# Mutating a minibinder against gamma-glutamylcyclotransferase

A phenylalanine on a helix of gamma-glutamylcyclotransferase is the landmark of this site, with tyrosines, a proline and several acidic residues nearby. An 81-residue helical minibinder is modelled against this surface. Every structure and outcome here is computed, with no affinity measurement behind it.

Target: MNQQIHHLFVYGSLLSGLQHPAYAYVSRHFTLVSPATTPGNIYDMGEYPGAVPGHPPALIHGELYKVNHADEFSFAIKQLDDYEGFLVEPGEVPLFRREPVDVNHNNAITTAWIYWYNRAVAGCTLIPNGDALTYWKQKG

Starting binder: NLFREFRFLADFIFDILEFLEFDRRFRRRDQEEFLRLAFRFSDLEQEVHRAGRLTPEMEREFEDIRRQLRRIMRRFPYFRN

Folding the sequences together gives this model.
């Protein structure tokens, strides 16, 4: 199941417009397909955004990527799993969890991996319109 | 296959290192720690090349490098432009 999904949906730090240090790695192994949306909410966690699943009309705006070589997906994503705090030591709680999600793009639906925030969001600021790019550029 | 894992970890480390050398938004301490980790990885790559194989000791060092990288990356400020 998991190795059959070769798309990645990003909504925060790895967006092309945010100039994150790991983006060079993303652009080396993945190709931008299009902007995309999926139901959910994004919160300001202080140092980075974190998204949680949701239902329409709540939408997350992000970018859909596809791995350049399908047989390399498991190796390419493993570095991001470490970076996102999904791969953790025994007994530790992941910071983000990677799960499949359907995303809308160009009037099509594609199943992609997403990193959901895996800790509490109570009391955190809701990022308006599911648009972390605009929010973070203004945050300053 | 551990050799493929080596290639992808190398890509990750050195793509980030190149970025860090040109972007001063990050703390010097974190940059220096990341650089030391990159040297540890480079030393391991050379050792693997000279040996022509991966020993259990080399595999343990590889996994420790991955653990230290995860620790460092949790401290990077990601959204300060």
């Amino acid at each position: 199941m998991n190795q059959q999904i070769h798309h990645l949906f990003v909504y925060g730090s790895l967006l092309s417009g945010l100039q994150h240090p790991a983006y060079a790695y993303v652009s080396r192994h993945f190709t931008l397909v299009s902007p995309a949306t999926t139901p959910g909410n994004i919160y300001d966690m202080g140092e980075y955004p974190g998204a949680v699943p949701g239902h329409p009309p709540a939408l997350i705006h992000g970018e859909l990527y596809k791995v350049n070589h399908a047989d390399e997906f498991s190796f390419a994503i493993k570095q991001l799993d470490d970076y996102e705090g999904f791969l953790v030591e025994p007994g530790e709680v992941p910071l983000f969890r990677r799960e499949p999600v359907d995303v809308n793009h160009n009037n099509a639906i594609t199943t992609a991996w997403i990193y959901w925030y895996n800790r509490a969001v109570a009391g955190c600021t809701l990022i308006p319109n599911g648009d972390a790019l605009t929010y973070w550029k203004q945050k300053g | 296959n551990l050799f493929r894992e080596f290639r992808f970890l190398a890509d990750f480390i050195f793509d980030i290192l190149e970025f860090l050398e040109f972007d001063r938004r990050f703390r010097r301490r974190d940059q220096e720690e990341f650089l030391r980790l990159a040297f540890r990885f480079s030393d391991l790559e050379q050792e693997v090349h000279r040996a022509g194989r991966l020993t259990p000791e080399m595999e343990r060092e590889f996994e420790d490098i991955r653990r230290q990288l995860r620790r460092i990356m949790r401290r990077f400020p990601y959204f300060r432009n």

Each step mutates the parent, the best design so far, and its mutations are dropped unless stated otherwise. Mutated residues are the binder's, and the partners they touch are the target's.

## F8→M + I16→V + F26→Y

In helix 1, F8 lies against the target's H29, E72, F75, A76 and Q79. I16 and the loop residue F26 touch P21. Should these mutations be avoided?

Result: Yes, predicted binding drops sharply. M8 keeps the same partners and V16 still meets P21, but Y26 only grazes it. Thinner packing may contribute.

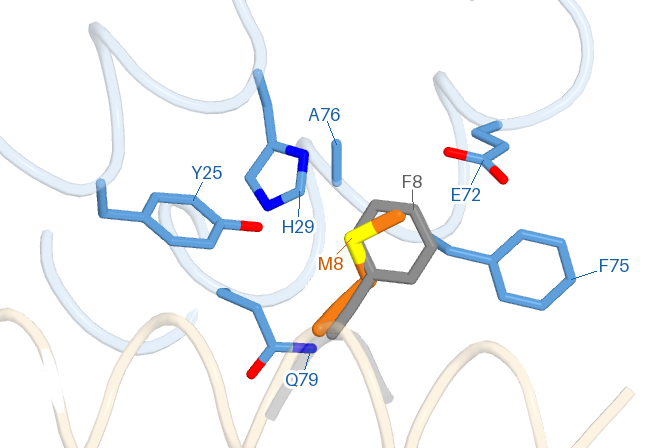
F8→M beside the target's H29, F75 and Q79, with the old side chain gray, the new one orange and target residues blue. Each close-up shows one of several predicted models, with close polar atoms joined by dashes; the description keeps to bonds found in a majority of the models.

## F12→A + Y78→F + R80→E

F12, in helix 1, sits among the target's Y25, Q79 and Y83. In the tail, Y78 touches S13, H20 and Y83, and R80 brushes E47. Is predicted binding increased, decreased or unchanged?

Result: Greatly decreased, with no reliable placement of the binder. Alanine may leave a hollow between the tyrosines, though the tail mutations could also matter.

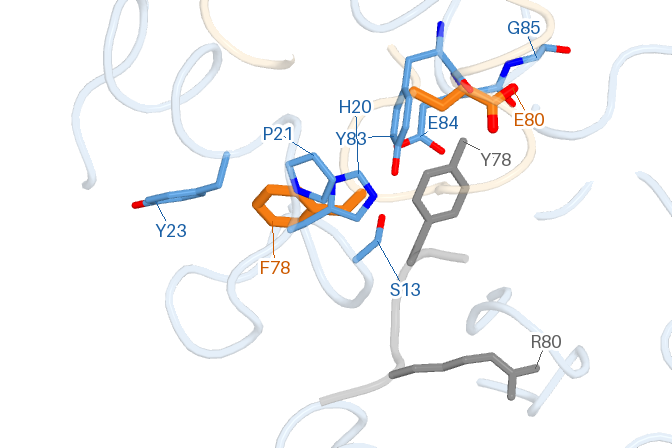
Y78→F and R80→E, overlaid on the parent's pose near the target's S13, H20 and Y83.

## D15→Y + I16→L + R70→N

D15, in helix 1, rests on the target's A24 and Y25 and pairs with R28, while I16 touches P21. R70, in helix 3, forms salt bridges with D82 and E89. Which way does affinity shift?

Result: Steeply downward in the prediction, and the pose is uncertain. Removing complementary charges from both helices is a plausible cause.

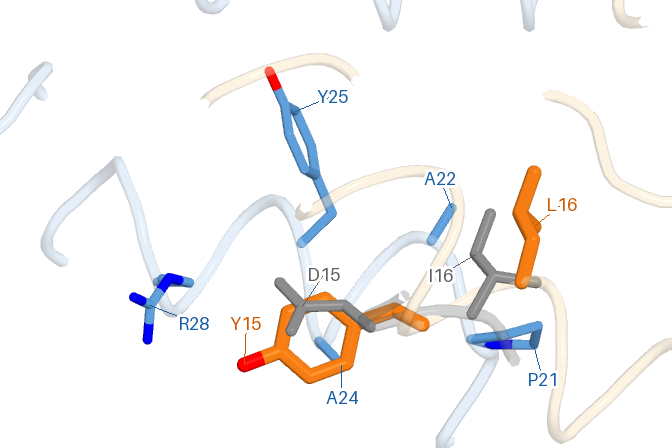
D15→Y and I16→L near the target's P21, Y25 and R28.

## R7→E + R25→E + R70→Y

R7, in helix 1, pairs with the target's E72, and the loop residue R25 hydrogen-bonds to Q19's backbone. R70 bridges D82 and E89. Do these mutations compromise binding?

Result: Yes, severely, according to the model, which finds no convincing arrangement. Trading arginines for acids and a neutral ring probably suits this acidic surface poorly.

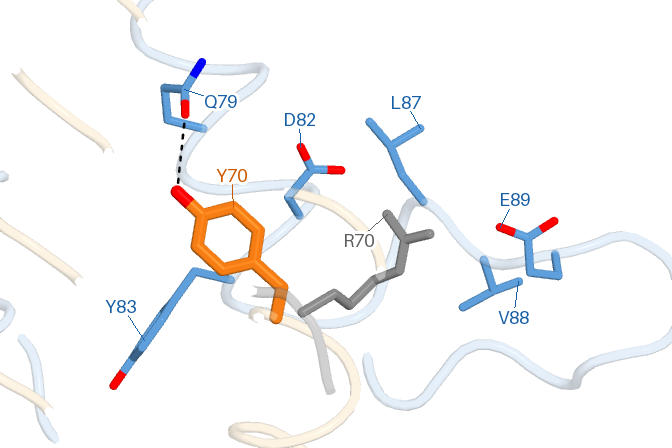
R70→Y beside the target's D82, L87 and E89.

## N1→D + I16→M

N1, at the binder's tip, skims the target's F75, and I16 touches P21. How do these mutations alter recognition?

Result: Predicted recognition improves, and this becomes the parent. D1 settles against F75, M16 reaches Y83 as well as P21, and the binder's R80 gains hydrogen bonds to S13 and Y83. Methionine's flexible reach may help, but neither mutation is tested alone.

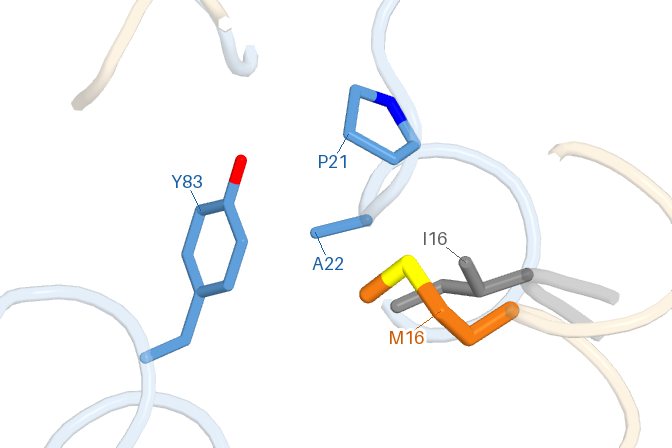
I16→M near the target's P21, A22 and Y83.

## F19→R + D30→S + Y78→F

F19, in helix 1, and Y78 both touch the target's P21 in this parent. D30, in helix 2, has no lasting partner. Could these mutations boost binding?

Result: No, they likely reduce it greatly, leaving no dependable pose. Arginine may be unwelcome beside the nonpolar proline, and Y78→F has now appeared in two losing variants.

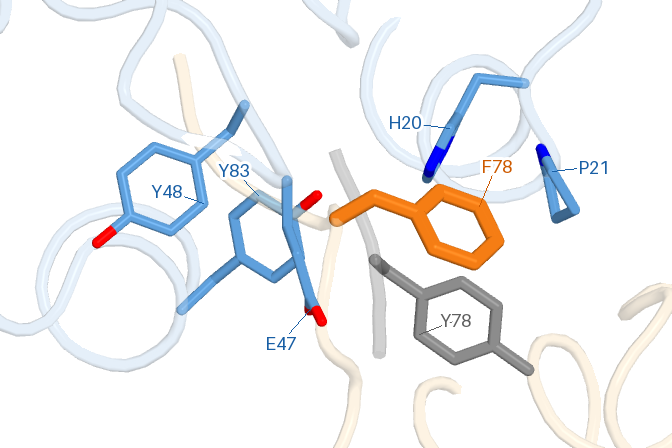
Y78→F near the target's H20, P21 and Y83.

## F8→R + M16→R

F8 nestles against the target's H29, E72, F75 and A76, while M16 spans P21 and Y83. Are arginines here best avoided?

Result: Yes, as a pair: predicted binding plunges and the placement becomes unreliable. Burying charges where nonpolar side chains sat is probably costly.

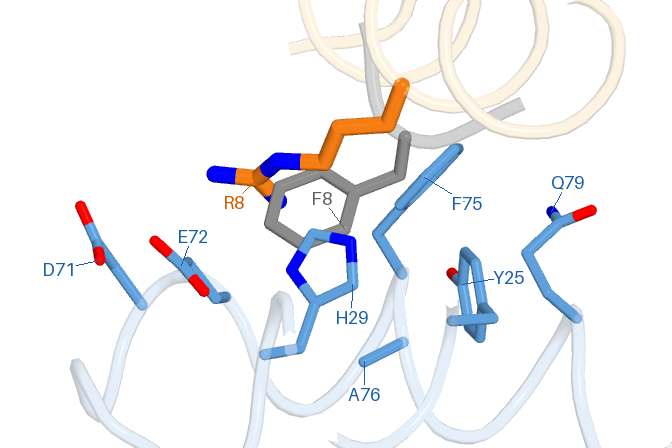
F8→R among the target's H29, E72, F75 and A76.

## E5→F + D11→E

In helix 1, E5 touches the target's F75 and pairs with K78. D11 lies against Y25 and R28 and hydrogen-bonds to H29. Is binding increased, decreased or unchanged?

Result: Strongly decreased in the model, with no clear pose. Phenylalanine cannot form the salt bridge, and glutamate may be too long beside H29.

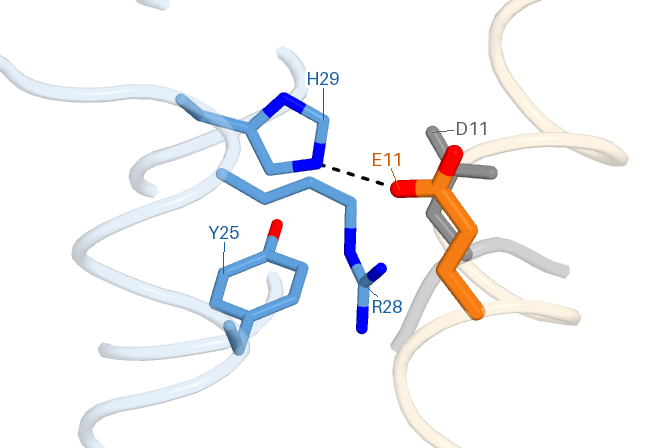
D11→E beside the target's Y25, R28 and H29.

## R4→K + F12→Y + D15→G

R4, in helix 1, pairs with the target's D71 and touches F75. F12 meets Y25, Q79 and Y83, and D15 pairs with R28. In which direction does affinity move?

Result: Downward; it likely falls a long way. Y12 keeps its neighbours, but K4 loses D71 and G15 loses R28. The missing salt bridges may be responsible, and glycine may also loosen the helix.

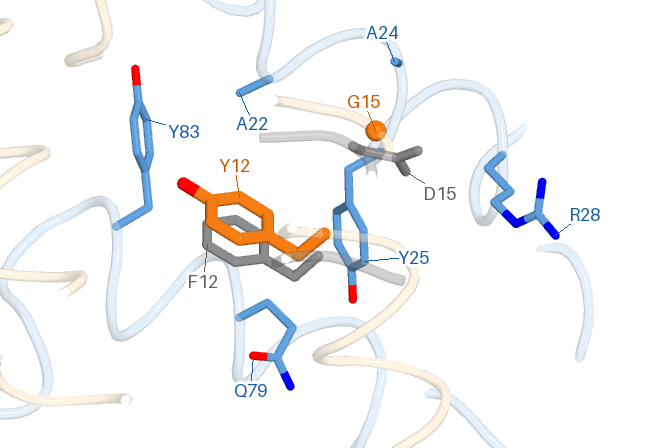
F12→Y and D15→G near the target's Y25, R28, Q79 and Y83.

## L9→H + F14→Y + D15→W

Along helix 1, L9 touches the target's Q79, F14 has no regular partner, and D15 pairs with R28. Is binding compromised?

Result: Yes, predicted binding suffers badly. H9 hydrogen-bonds to Q79, Y14 stays unengaged, and W15 spreads over P21, A22, Y25 and Y83. The binder's D11 takes up the R28 salt bridge but loses packing on Y25 and H29, suggesting that the bulky ring disturbs the helix's seating.

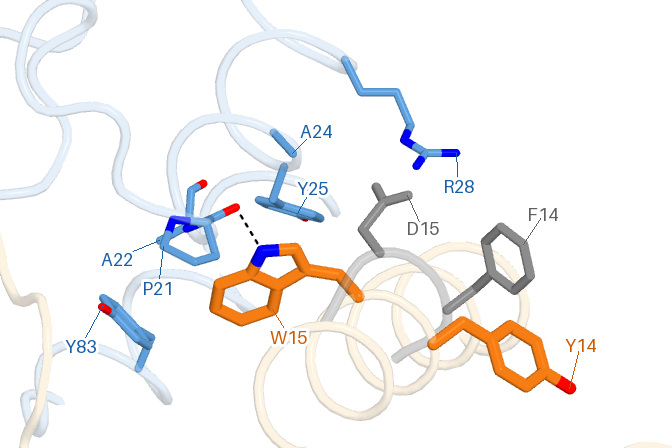
D15→W and F14→Y, with the target's P21, Y25, R28 and Y83.

## F19→G + M73→L

F19 touches the target's P21, and M73, in helix 3, lies against D82 and Y83. What happens to recognition?

Result: It improves in the prediction, and both mutations carry forward. G19 hardly reaches P21, but the binder's F26 moves onto it. L73 keeps Y83, and the binder's R66 hydrogen-bonds to Q79. Removing the ring may let neighbours settle, though leucine could equally be responsible.

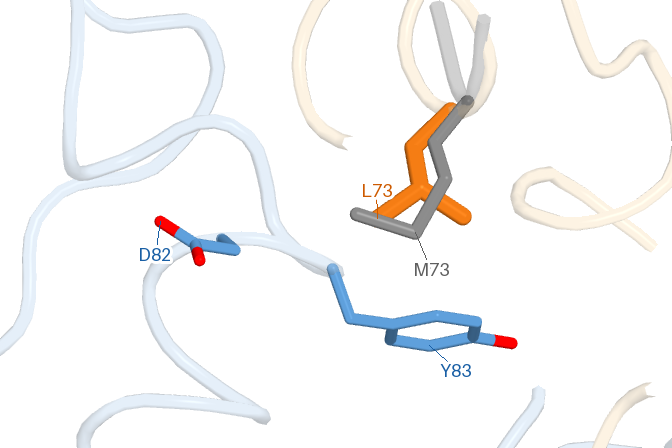
M73→L beside the target's D82 and Y83.

## R24→P + R27→S

Both arginines sit in the loop after helix 1, without a persistent target contact. Could replacing them strengthen binding?

Result: No, binding likely stays about level, so the parent stands. P24 and S27 also stay clear of the target, which probably explains the indifference.

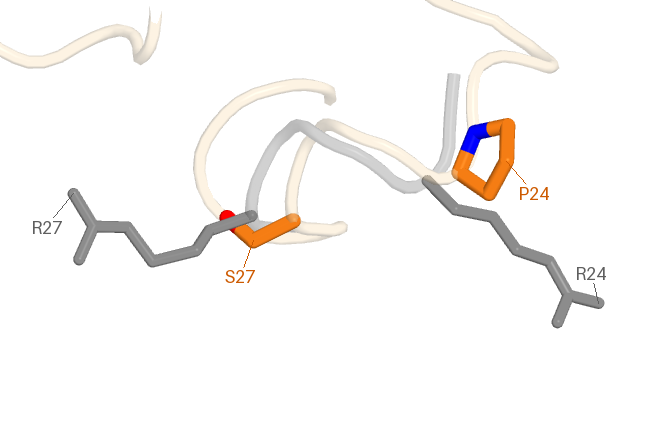
R24→P and R27→S, with no target residue close enough to draw.

## R70→H + F79→Y

R70 bridges the target's D82 and E89. F79, in the tail, touches Y83 and hydrogen-bonds through its backbone to S13. Should this pair be avoided?

Result: Yes, modelled binding falls steeply. H70 still touches D82 but forms neither salt bridge, and Y79 shifts to Y48. Shorter, mostly neutral histidine seems a poor match for those acids.

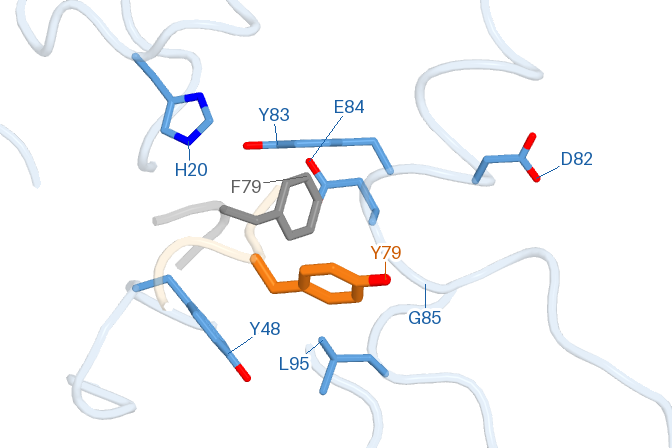
F79→Y near the target's H20, Y48 and Y83.

## F12→M + D15→M + N81→R

F12 sits against the target's Y25, Q79 and Y83, D15 pairs with R28, and the terminal N81 brushes S13 and Y48. Is binding increased, decreased or unchanged?

Result: Predicted binding is much decreased, and no pose is trustworthy. Methionine supplies neither a flat ring nor a negative charge, which may account for the loss.

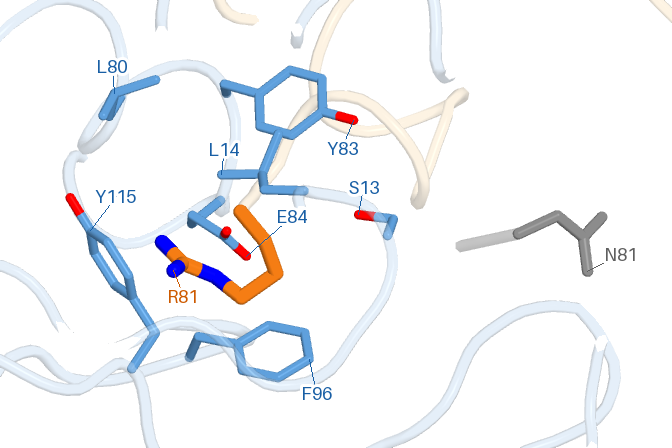
N81→R, overlaid on the parent's pose near the target's S13, Y83 and E84.

## E5→D + Y78→W + F79→N

E5 touches the target's F75 and pairs with K78. The backbones of Y78 and F79 hydrogen-bond to H20 and S13 respectively, and F79 touches Y83. Where does affinity go?

Result: Upward; it likely rises, giving a new parent. D5 preserves both contacts. W78 lies against S13, E47 and Y48, with a backbone-to-backbone hydrogen bond to E47, while N79 meets W136. The broad indole may anchor the tail, but the credit belongs to the set.

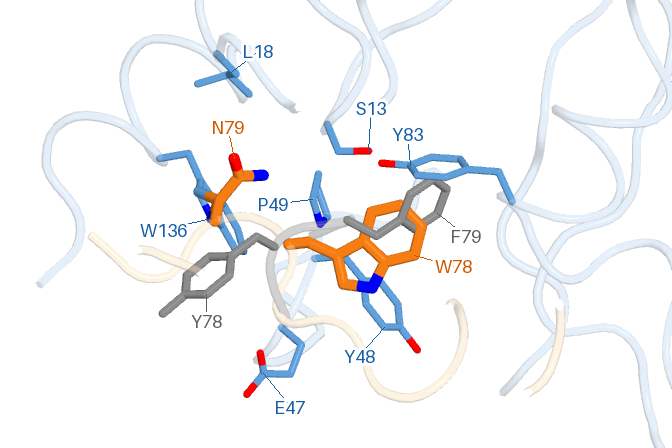
F79→N and Y78→W near the target's E47, Y48 and W136, with the old binder overlaid on the new pose.

## L20→R + R67→A

L20, in helix 1, touches the target's P21, and R67, in helix 3, rests on E89. Does binding suffer?

Result: Yes, heavily, in the prediction. R20 turns to Q19, A67 loses contact, and the binder's M16 and F26 leave H20. Lost packing around the proline or at E89 could explain it.

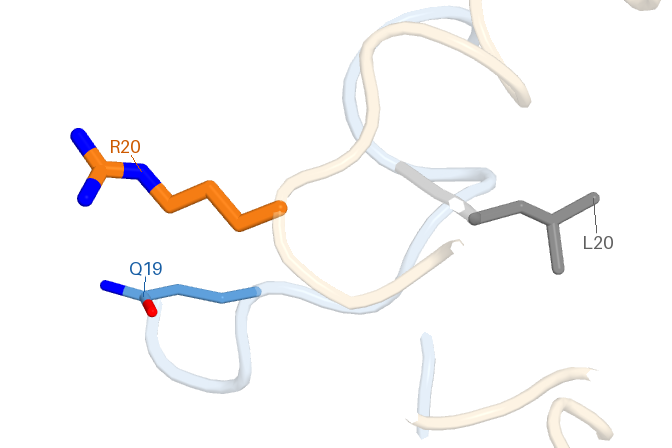
L20→R beside the target's Q19, with the old binder overlaid on the new pose.

## The final design

The best design carries N1→D + E5→D + I16→M + F19→G + M73→L + Y78→W + F79→N. It is predicted to bind far better than the start, with a confidently modelled interface.

Final binder: DLFRDFRFLADFIFDMLEGLEFDRRFRRRDQEEFLRLAFRFSDLEQEVHRAGRLTPEMEREFEDIRRQLRRILRRFPWNRN

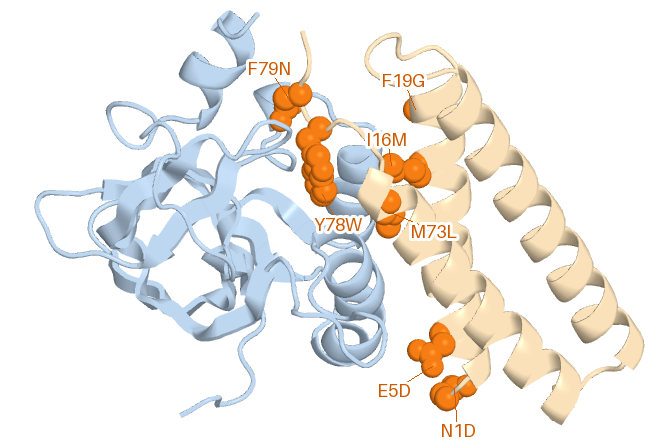
The final complex, with the target pale blue, the binder pale orange and side chains that differ from the start as orange spheres.

## What does this target want?

Because mutations come in groups, preferences at single positions are inferences. The predictions favor a nonpolar core: binder F8 against the target's F75 and A76, F12 between Y25 and Y83, M16 and L20 on P21, and L73 on Y83. In the tail, they favor W78 against the target's E47 and Y48, together with N79.

Around that core, they favor matched charges. Binder aspartates at 5, 11 and 15 face the target's K78, H29 and R28, while arginines at 4 and 70 meet D71 and the D82/E89 pair. Binder R66 and R74 add salt bridges to D82 and E92. Binder positions 24 and 27 appear tolerant, and 19 needs no ring.

The predictions argue against arginine in the nonpolar core, phenylalanine at 78, and replacing binder F8, F12, D15 or R70. Every variant that changes one of those four fares far worse.